Client: Which surface of the target, a NIPSNAP family protein from Leisingera, does this nanobody cover?

Target: MLYDLRTYRCRPGTMRRQLDFYAEQGFDAQRRHLGEPLFYGSVETGDVNSYVHLWQYRDAADRQTRRAALYKDPDWLEYRTRGAAFGYQTEQHNTLLRPAAFWTPPHQD

Starting nanobody: EVQLVESGGGLVQAGGSLRLSCVASGITIEGRIMAWYRQPPGNERDWVATILDDVTAYADSVKGRFTVSRDNAKNTLYLQMNSLEPEDTATYYCWDERSRIWGQGTLVTVSS

In silico complex, binder last:
Amino acid sequence: MLYDLRTYRCRPGTMRRQLDFYAEQGFDAQRRHLGEPLFYGSVETGDVNSYVHLWQYRDAADRQTRRAALYKDPDWLEYRTRGAAFGYQTEQHNTLLRPAAFWTPPHQD
Amino acid sequence: EVQLVESGGGLVQAGGSLRLSCVASGITIEGRIMAWYRQPPGNERDWVATILDDVTAYADSVKGRFTVSRDNAKNTLYLQMNSLEPEDTATYYCWDERSRIWGQGTLVTVSS
Repeated sequence: MLYDLRTYRCRPGTMRRQLDFYAEQGFDAQRRHLGEPLFYGSVETGDVNSYVHLWQYRDAADRQTRRAALYKDPDWLEYRTRGAAFGYQTEQHNTLLRPAAFWTPPHQD
Repeated sequence: EVQLVESGGGLVQAGGSLRLSCVASGITIEGRIMAWYRQPPGNERDWVATILDDVTAYADSVKGRFTVSRDNAKNTLYLQMNSLEPEDTATYYCWDERSRIWGQGTLVTVSS
């Protein structure tokens, strides 16, 4: 299993608008190709103008295949480029993670 | 240094056509998400069209009238605008997603 923890930073006062825009125009396209995220939420303490989302893949090849399909989706391209005009997001980072050998994710299915 | 230079704007009558060009330097446009935006007088910048390889997306207001394309050998992005309407009057900008760089813009004026 490979996990992709993504952290996106917003200009102060714009995070709710960014999340509303994503919910309306980006989430269905991303979910269609990547599946359900394990978590999607805003930072409550610390860098509070940020939100995080966690995605699960079988391996790096699976991540590459599904992300390539996402980028070929016209709805996703529209979301990303329409969003650039708003300028809500200022930074994004990701960290690829492997689970510890002793850890099994809680079953939700 | 990344630069995007738009050209091809001008005055055109309603129903007319124009082709805008965006010449890039400091990047190779092949394999990048590139887009056109427009800013009508006194309004905010609006998204027009996006291209990645052979995949394109268009704002509803321009579908069927505008075509975005690229020539990788010339490192140039195009916007073919047909059946122009007065509402298409704006400064048109090209944009590179990866660098987040805007061009200087080219003015399109559509007269009735």

Consultant: A mostly helical stretch from Tyr71 to Ala85. Numbering is sequential along each chain, with no antibody scheme. The binder's Ile33 in CDR1 and Leu52 and Val55 in CDR2 gather around target Leu77. Its Ala35, Tyr37, Trp47 and Thr50 surround target Thr81. In CDR3, Trp95 rests against target Ala84, and Glu97 forms a salt bridge with target Arg80. All structures and effects on binding here are computed, from a model's judgment of the interface, rather than measured.

Client: True or false: relative to the starting design, our first baseline, the binder mutations V55W, T56I and E97Y would favor binding.

Consultant: False; they are predicted to disfavor it strongly. Val55 fits against target Lys72, Pro74 and Leu77, with Thr56 at the edge, whereas the variant cannot be placed reliably. Tryptophan may be too bulky, and tyrosine cannot keep Glu97's salt bridge, but the trial doesn't separate these effects.

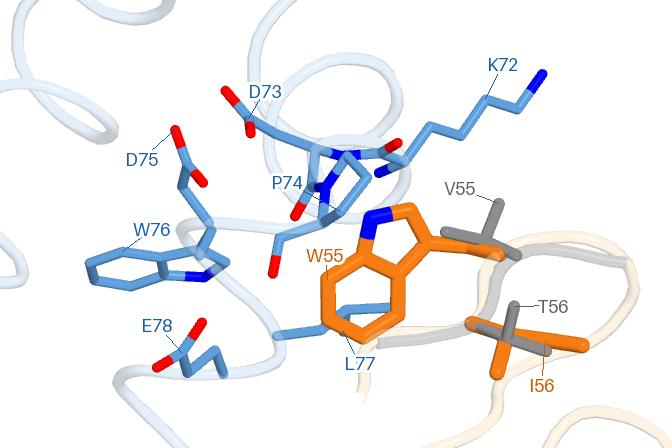
V55W and T56I laid onto the earlier pose, with old side chains gray, new ones orange, and target residues, including Lys72, Pro74 and Leu77, blue. Here and below, any dashes link polar atoms that lie close in one sampled model; the text counts only contacts that most of the models share.

Client: Would a variant with T50S and L52M bind less well than the baseline?

Consultant: No, it is predicted to bind better, and it becomes the baseline. Ser50 keeps the hydrogen bond to target Thr81 and also meets Leu77. Met52 stays against target Tyr71 but gives up Leu77, while binder Ala57 settles onto target Leu77 and Glu78. Removing threonine's methyl may let CDR2 sit closer, though either mutation could contribute.

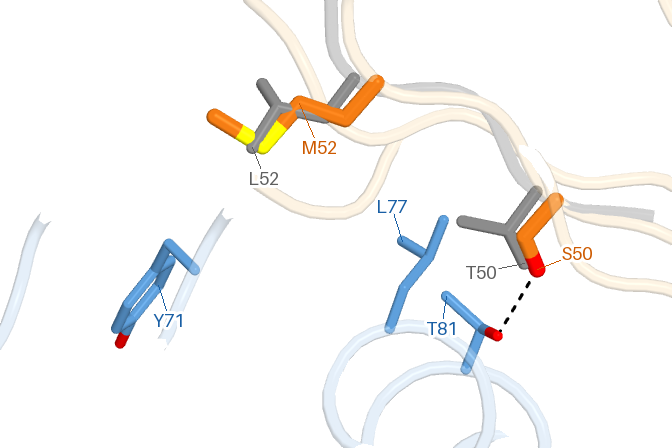
T50S and L52M with target Tyr71, Leu77 and Thr81.

Client: Would I51V make binding weaker or stronger?

Consultant: Probably neither; the predictions are roughly equal, so the baseline stays. Either side chain at this CDR2 position only grazes target Leu77, which may explain the tolerance. Binder Met52 loses its contact with target Tyr71 at no evident cost.

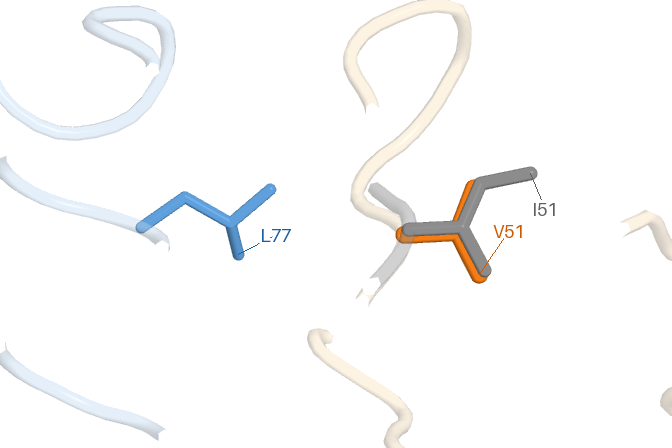
I51V beside target Leu77.

Client: Is I33S an improvement over the baseline?

Consultant: No, it's a large predicted step backward. Ile33 lies against target Leu77, and with serine the binder finds no dependable position. A small polar group probably cannot replace isoleucine's hydrophobic cover of that leucine.

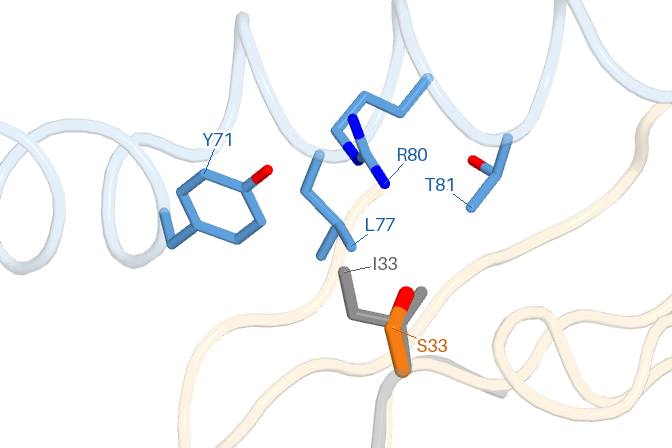
I33S laid onto the earlier pose, near target Tyr71, Leu77, Arg80 and Thr81.

Client: True or false: S50T with R100Q would favor binding.

Consultant: False; predicted binding is much worse. Thr50 still hydrogen-bonds to target Thr81 but loses Leu77, which binder Met52 picks up. Binder Ala57 comes away from target Leu77 and Glu78, consistent with the extra methyl holding CDR2 off the helix. In CDR3, Gln100 also loses arginine's faint contact with target Thr90, so the blame may be shared.

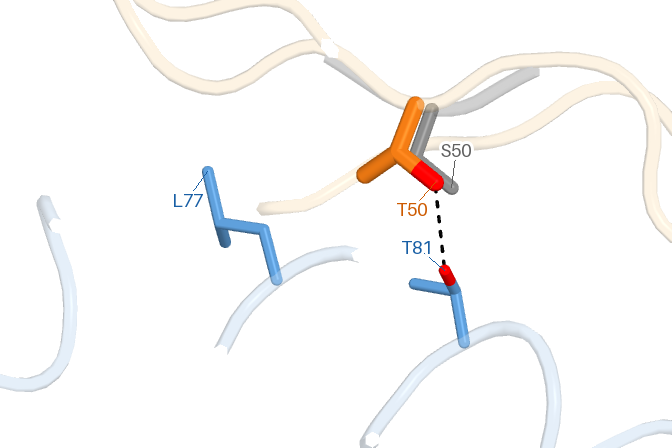
S50T with target Leu77 and Thr81.

Client: Would I51K, A59I and R100M together bind less well than the baseline?

Consultant: Yes, far less well in the prediction. Positions 51 and 59 still only brush target Leu77 and Arg82, respectively, and Met100 has no lasting contact. Binder Met52 moves from target Tyr71 to Leu77, while binder Ala57 loses that leucine. The harm may be indirect, perhaps from a charged lysine unsettling CDR2.

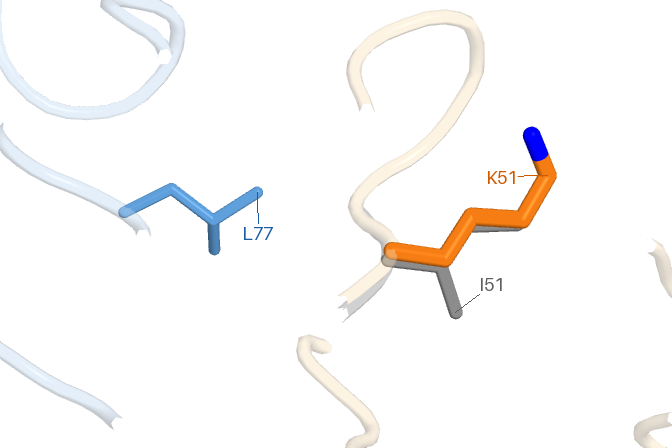
I51K beside target Leu77.

Client: Would I51M, T56M and A57N make binding weaker or stronger?

Consultant: Much weaker, the model predicts. Ile51 and Thr56 are peripheral, but Ala57 sits against target Leu77 and Glu78. The variant has no trustworthy placement. A larger, polar asparagine may fit that close approach poorly, although the methionines could also matter.

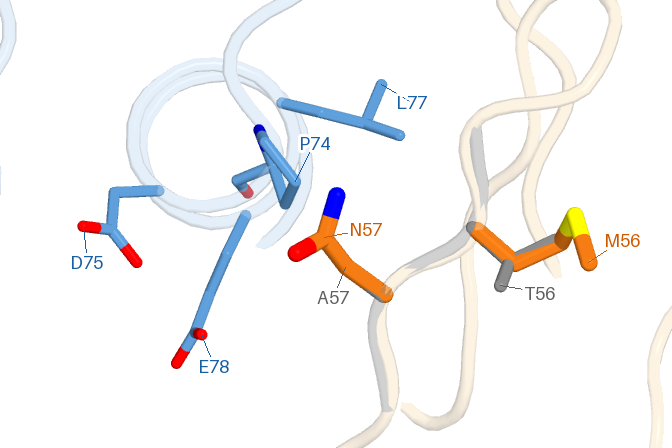
A57N and T56M laid onto the earlier pose, near target Pro74, Leu77 and Glu78.

Client: Is S50Q alone an improvement?

Consultant: No, it's a major setback for predicted binding. Ser50 nestles against target Leu77 and Thr81, hydrogen-bonding to the latter, and with glutamine no convincing complex emerges. Glutamine can hydrogen-bond too, but is probably too long for this space.

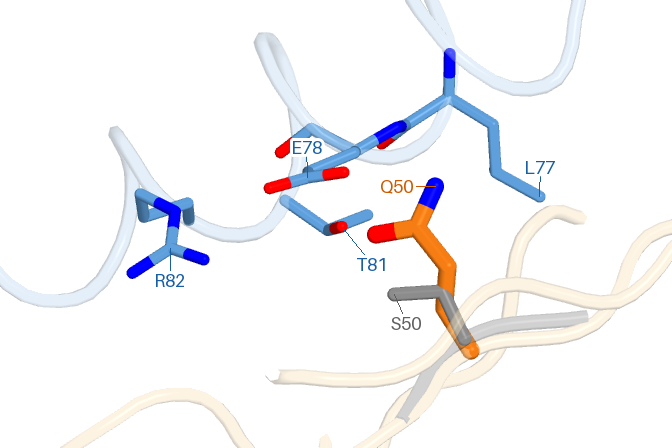
S50Q laid onto the earlier pose, near target Leu77, Glu78, Thr81 and Arg82.

Client: True or false: S50Y, A59V and R100Q would favor binding.

Consultant: False; they are expected to disfavor it heavily. The binder shifts, with Tyr50 meeting target Tyr71 instead of Leu77 and Thr81. Val59 has no stable contact, and Gln100 reaches target Gln89 and Thr90. Binder Ala35 leaves target Thr81, and binder Tyr37 loses its hydrogen bond to that residue's backbone. The new ring may force this move, and the fresh contacts apparently don't compensate.

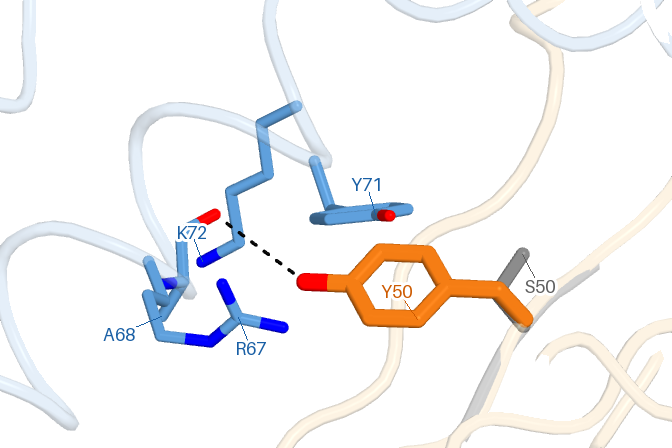
S50Y with the old binder laid onto the new pose, near target Arg67, Tyr71 and Lys72.

Client: Would the S50H variant bind less well than the baseline?

Consultant: Yes, it is predicted to bind far less well. Its placement is too uncertain to say what replaces serine's hydrogen bond to target Thr81. As with glutamine, polarity seems insufficient when the side chain is large.

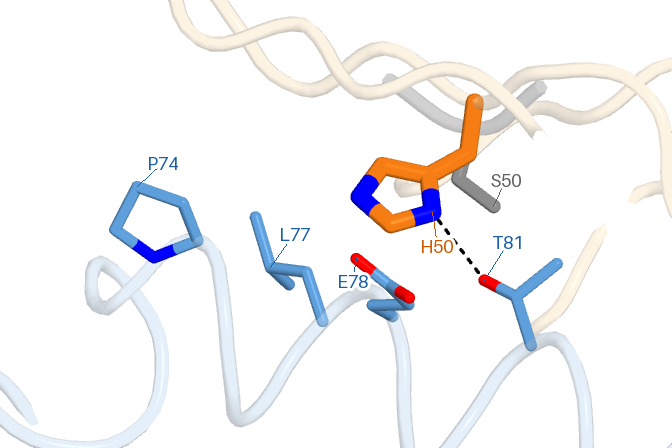
S50H with target Pro74, Leu77, Glu78 and Thr81.

Client: Would V55Q make binding weaker or stronger?

Consultant: Stronger, according to the prediction, so it joins the baseline. Gln55 keeps target Lys72 but releases Pro74 and Leu77. Binder Ile33 gains target Arg80 and Thr81, and binder Ala57 gains target Pro74. Meanwhile, the binder's Ala35 and Tyr37 lose target Thr81, including the backbone hydrogen bond. The benefit may come from this resettling more than from glutamine itself.

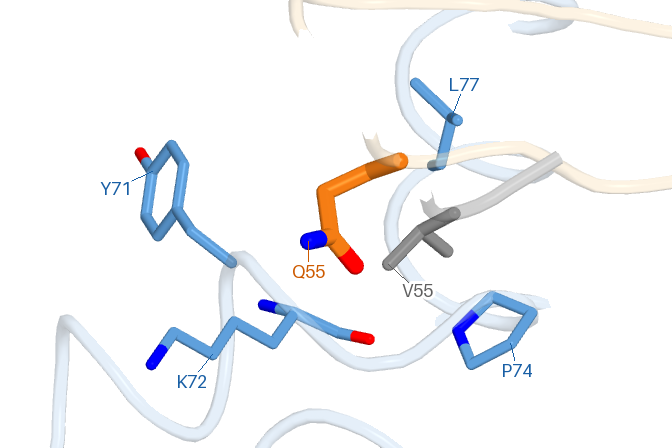
V55Q with target Tyr71, Lys72, Pro74 and Leu77.

Client: Is the combination of E30R, I51V and Q55V an improvement over that baseline?

Consultant: Yes, a predicted improvement, and all three carry forward. Restored Val55 again spans target Lys72, Pro74 and Leu77, and binder Tyr37 regains its packing against target Thr81. Position 30 in CDR1 has no persistent contact with either charge, and Val51 still just skims target Leu77. Since replacing valine has just helped, the contacts don't fully explain this gain.

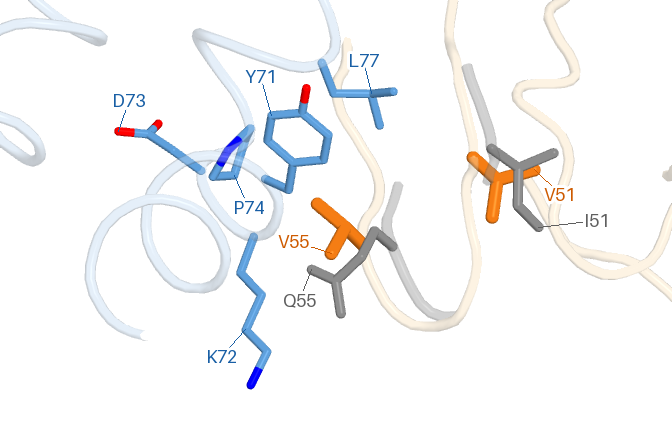
Q55V and I51V with target Lys72, Pro74 and Leu77.

Client: True or false: R30E, V51I and R100K would favor binding.

Consultant: False; predicted binding is essentially unaffected, and the baseline stays. Position 30 remains out of contact and 51 marginal. Lys100 leans on target Ala84, where arginine only brushes Ala84 and Gly87. Unless lysine offsets a loss, neither Arg30 nor Val51 seems essential to the binder.

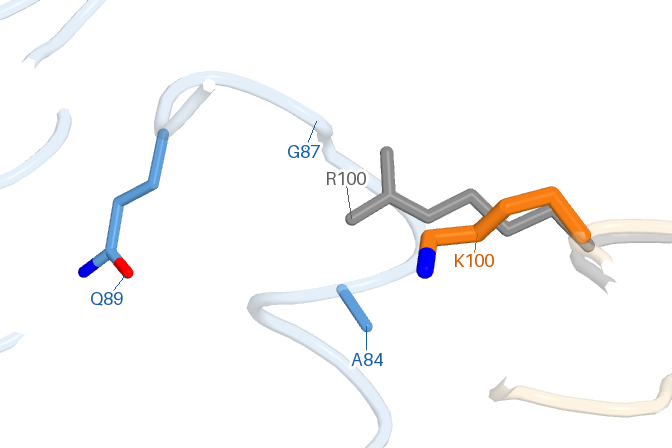
R100K with target Ala84, Gly87 and Gln89.

Client: Would I33S with S50T bind less well than the baseline?

Consultant: Yes, far less well, by the model's estimate. Ile33 now covers target Leu77, Arg80 and Thr81, overlapping the patch that Ser50 holds. The variant cannot be docked with confidence. I33S is already damaging alone, so this trial says little about threonine's share.

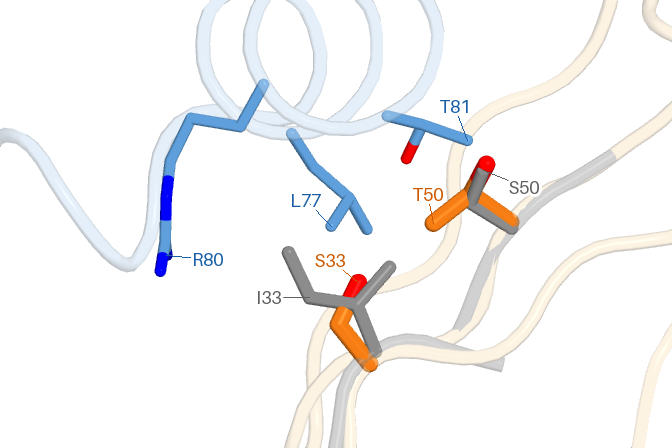
S50T and I33S laid onto the earlier pose, near target Leu77, Arg80 and Thr81.

Client: Would M52L with A57I make binding weaker or stronger?

Consultant: Much weaker is the prediction. Leu52 presses on target Leu77, which Met52 now only grazes, and Ile57 adds target Glu78 to alanine's contacts with Pro74 and Leu77. But the binder's Ile33, Trp47 and Val55 lose target Arg80, Thr81 and Lys72, respectively. The bulkier isoleucine may act as a wedge, gaining contact locally while lifting other residues away.

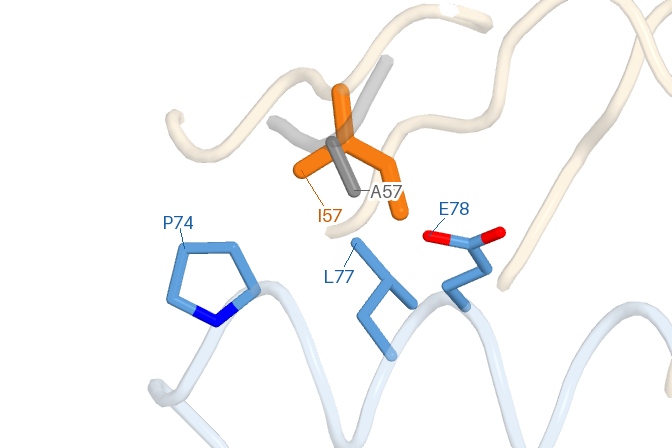
A57I with target Pro74, Leu77 and Glu78.

Client: Is S50T with R100L an improvement?

Consultant: No, modelled binding takes a big step backward. The binder adopts a different pose, in which Thr50 lacks the hydrogen bond to target Thr81 and scarcely reaches Leu77, while Leu100 lies against target Gln89. Threonine again accompanies a poor result, though again with another mutation.

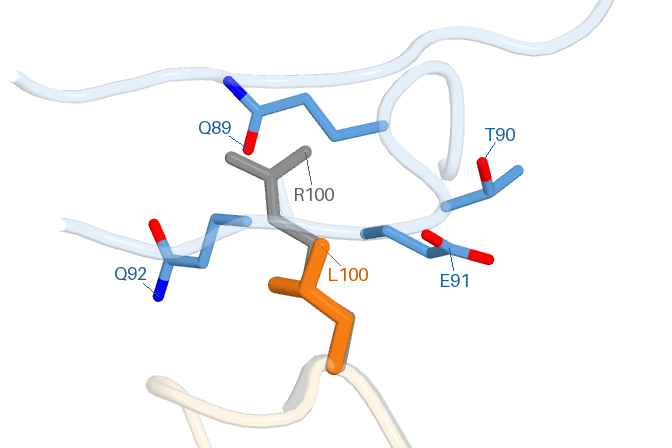
R100L with the old binder laid onto the new pose, near target Gln89, Thr90, Glu91 and Gln92.

Client: True or false: M52L by itself would favor binding.

Consultant: False; binding is expected to stay about the same, so Met52 remains. Leucine trades methionine's glancing contacts with target Leu77 and Arg80 for a fuller one with Leu77. This tolerance points to A57I as the problem in their joint trial. It also suggests that T50S drives the gain seen with L52M, although the background differs.

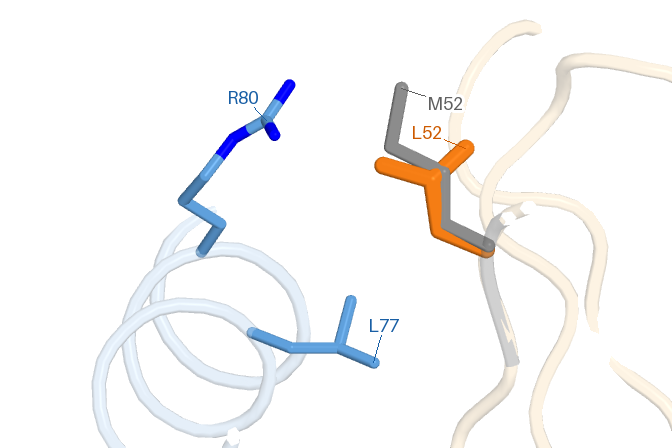
M52L with target Leu77 and Arg80.

Client: Would I33S with W95S bind less well than the baseline?

Consultant: Yes, computed binding falls sharply. Trp95 covers target Thr81, Ala84 and Ala85, next to the patch under binder Ile33, and the variant has no credible pose. A broad ring plausibly suits those small alanines, but the presence of I33S hides what losing it costs.

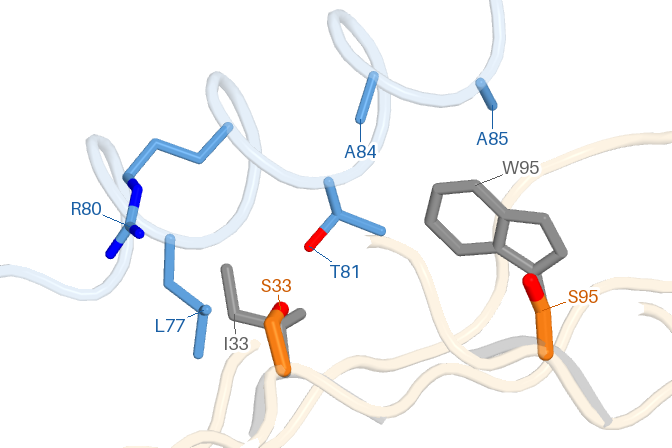
I33S and W95S laid onto the earlier pose, near target Leu77, Thr81, Ala84 and Ala85.

Client: Would S50Q, V51M and M52T make binding weaker or stronger?

Consultant: Far weaker, going by the prediction. Val51 and Met52 make only light contact, whereas Ser50 fits against target Leu77 and hydrogen-bonds to Thr81. The variant's position is unresolved. Given its effect alone, S50Q could account for the loss.

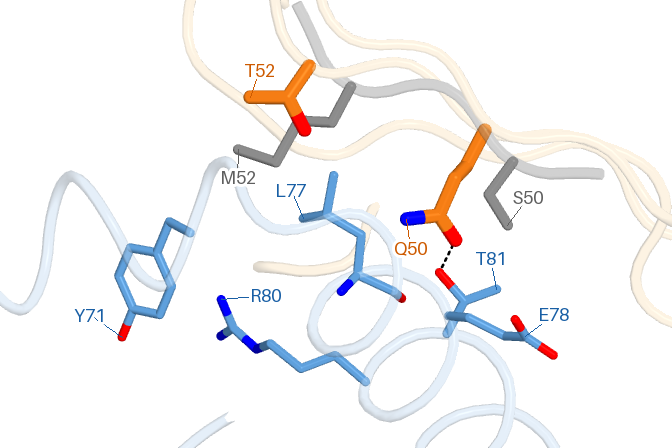
S50Q and M52T laid onto the earlier pose, near target Tyr71, Leu77, Arg80 and Thr81.

Client: Which design is best overall?

Consultant: The one carrying E30R, T50S, I51V and L52M relative to the start. It is predicted to bind far better than the starting design, with a confidently modelled interface.

Final nanobody: EVQLVESGGGLVQAGGSLRLSCVASGITIRGRIMAWYRQPPGNERDWVASVMDDVTAYADSVKGRFTVSRDNAKNTLYLQMNSLEPEDTATYYCWDERSRIWGQGTLVTVSS

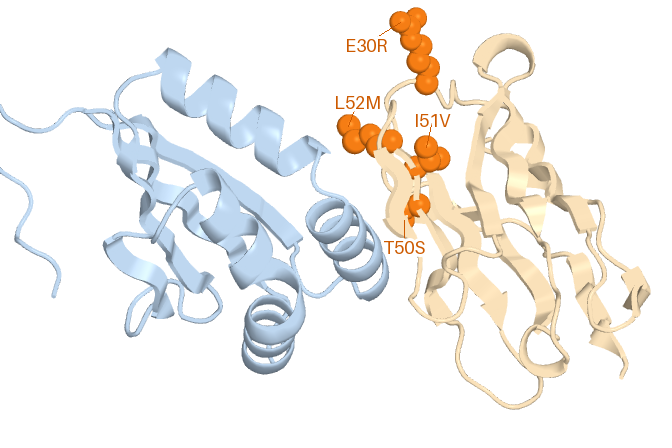
The whole final complex, with the target pale blue, the binder pale orange, and side chains that differ from the start as orange spheres.

Client: What does this target want from a binder?

Consultant: The predictions favor a close, largely hydrophobic fit around target Leu77 and Thr81. On the binder, that means hydrophobic Ile33 over both, a small hydroxyl-bearing Ser50 for the hydrogen bond, and a small Ala57 against target Pro74 and Leu77. The binder's aromatic Tyr37 and Trp47 in the framework and Trp95 in CDR3 cover target Thr81 and its neighbors, and binder Glu97 meets target Ala84, though none of these is tested alone.

There is more freedom at binder position 52, which takes methionine or leucine, at 51, which takes isoleucine or valine, and at 55, where valine and glutamine each appear in an improved design. The predictions argue against serine at 33, large side chains at 50 and probably even threonine there, and most likely added bulk at 57. They give little reward for new contacts at the rim when the fit around target Leu77 and Thr81 loosens.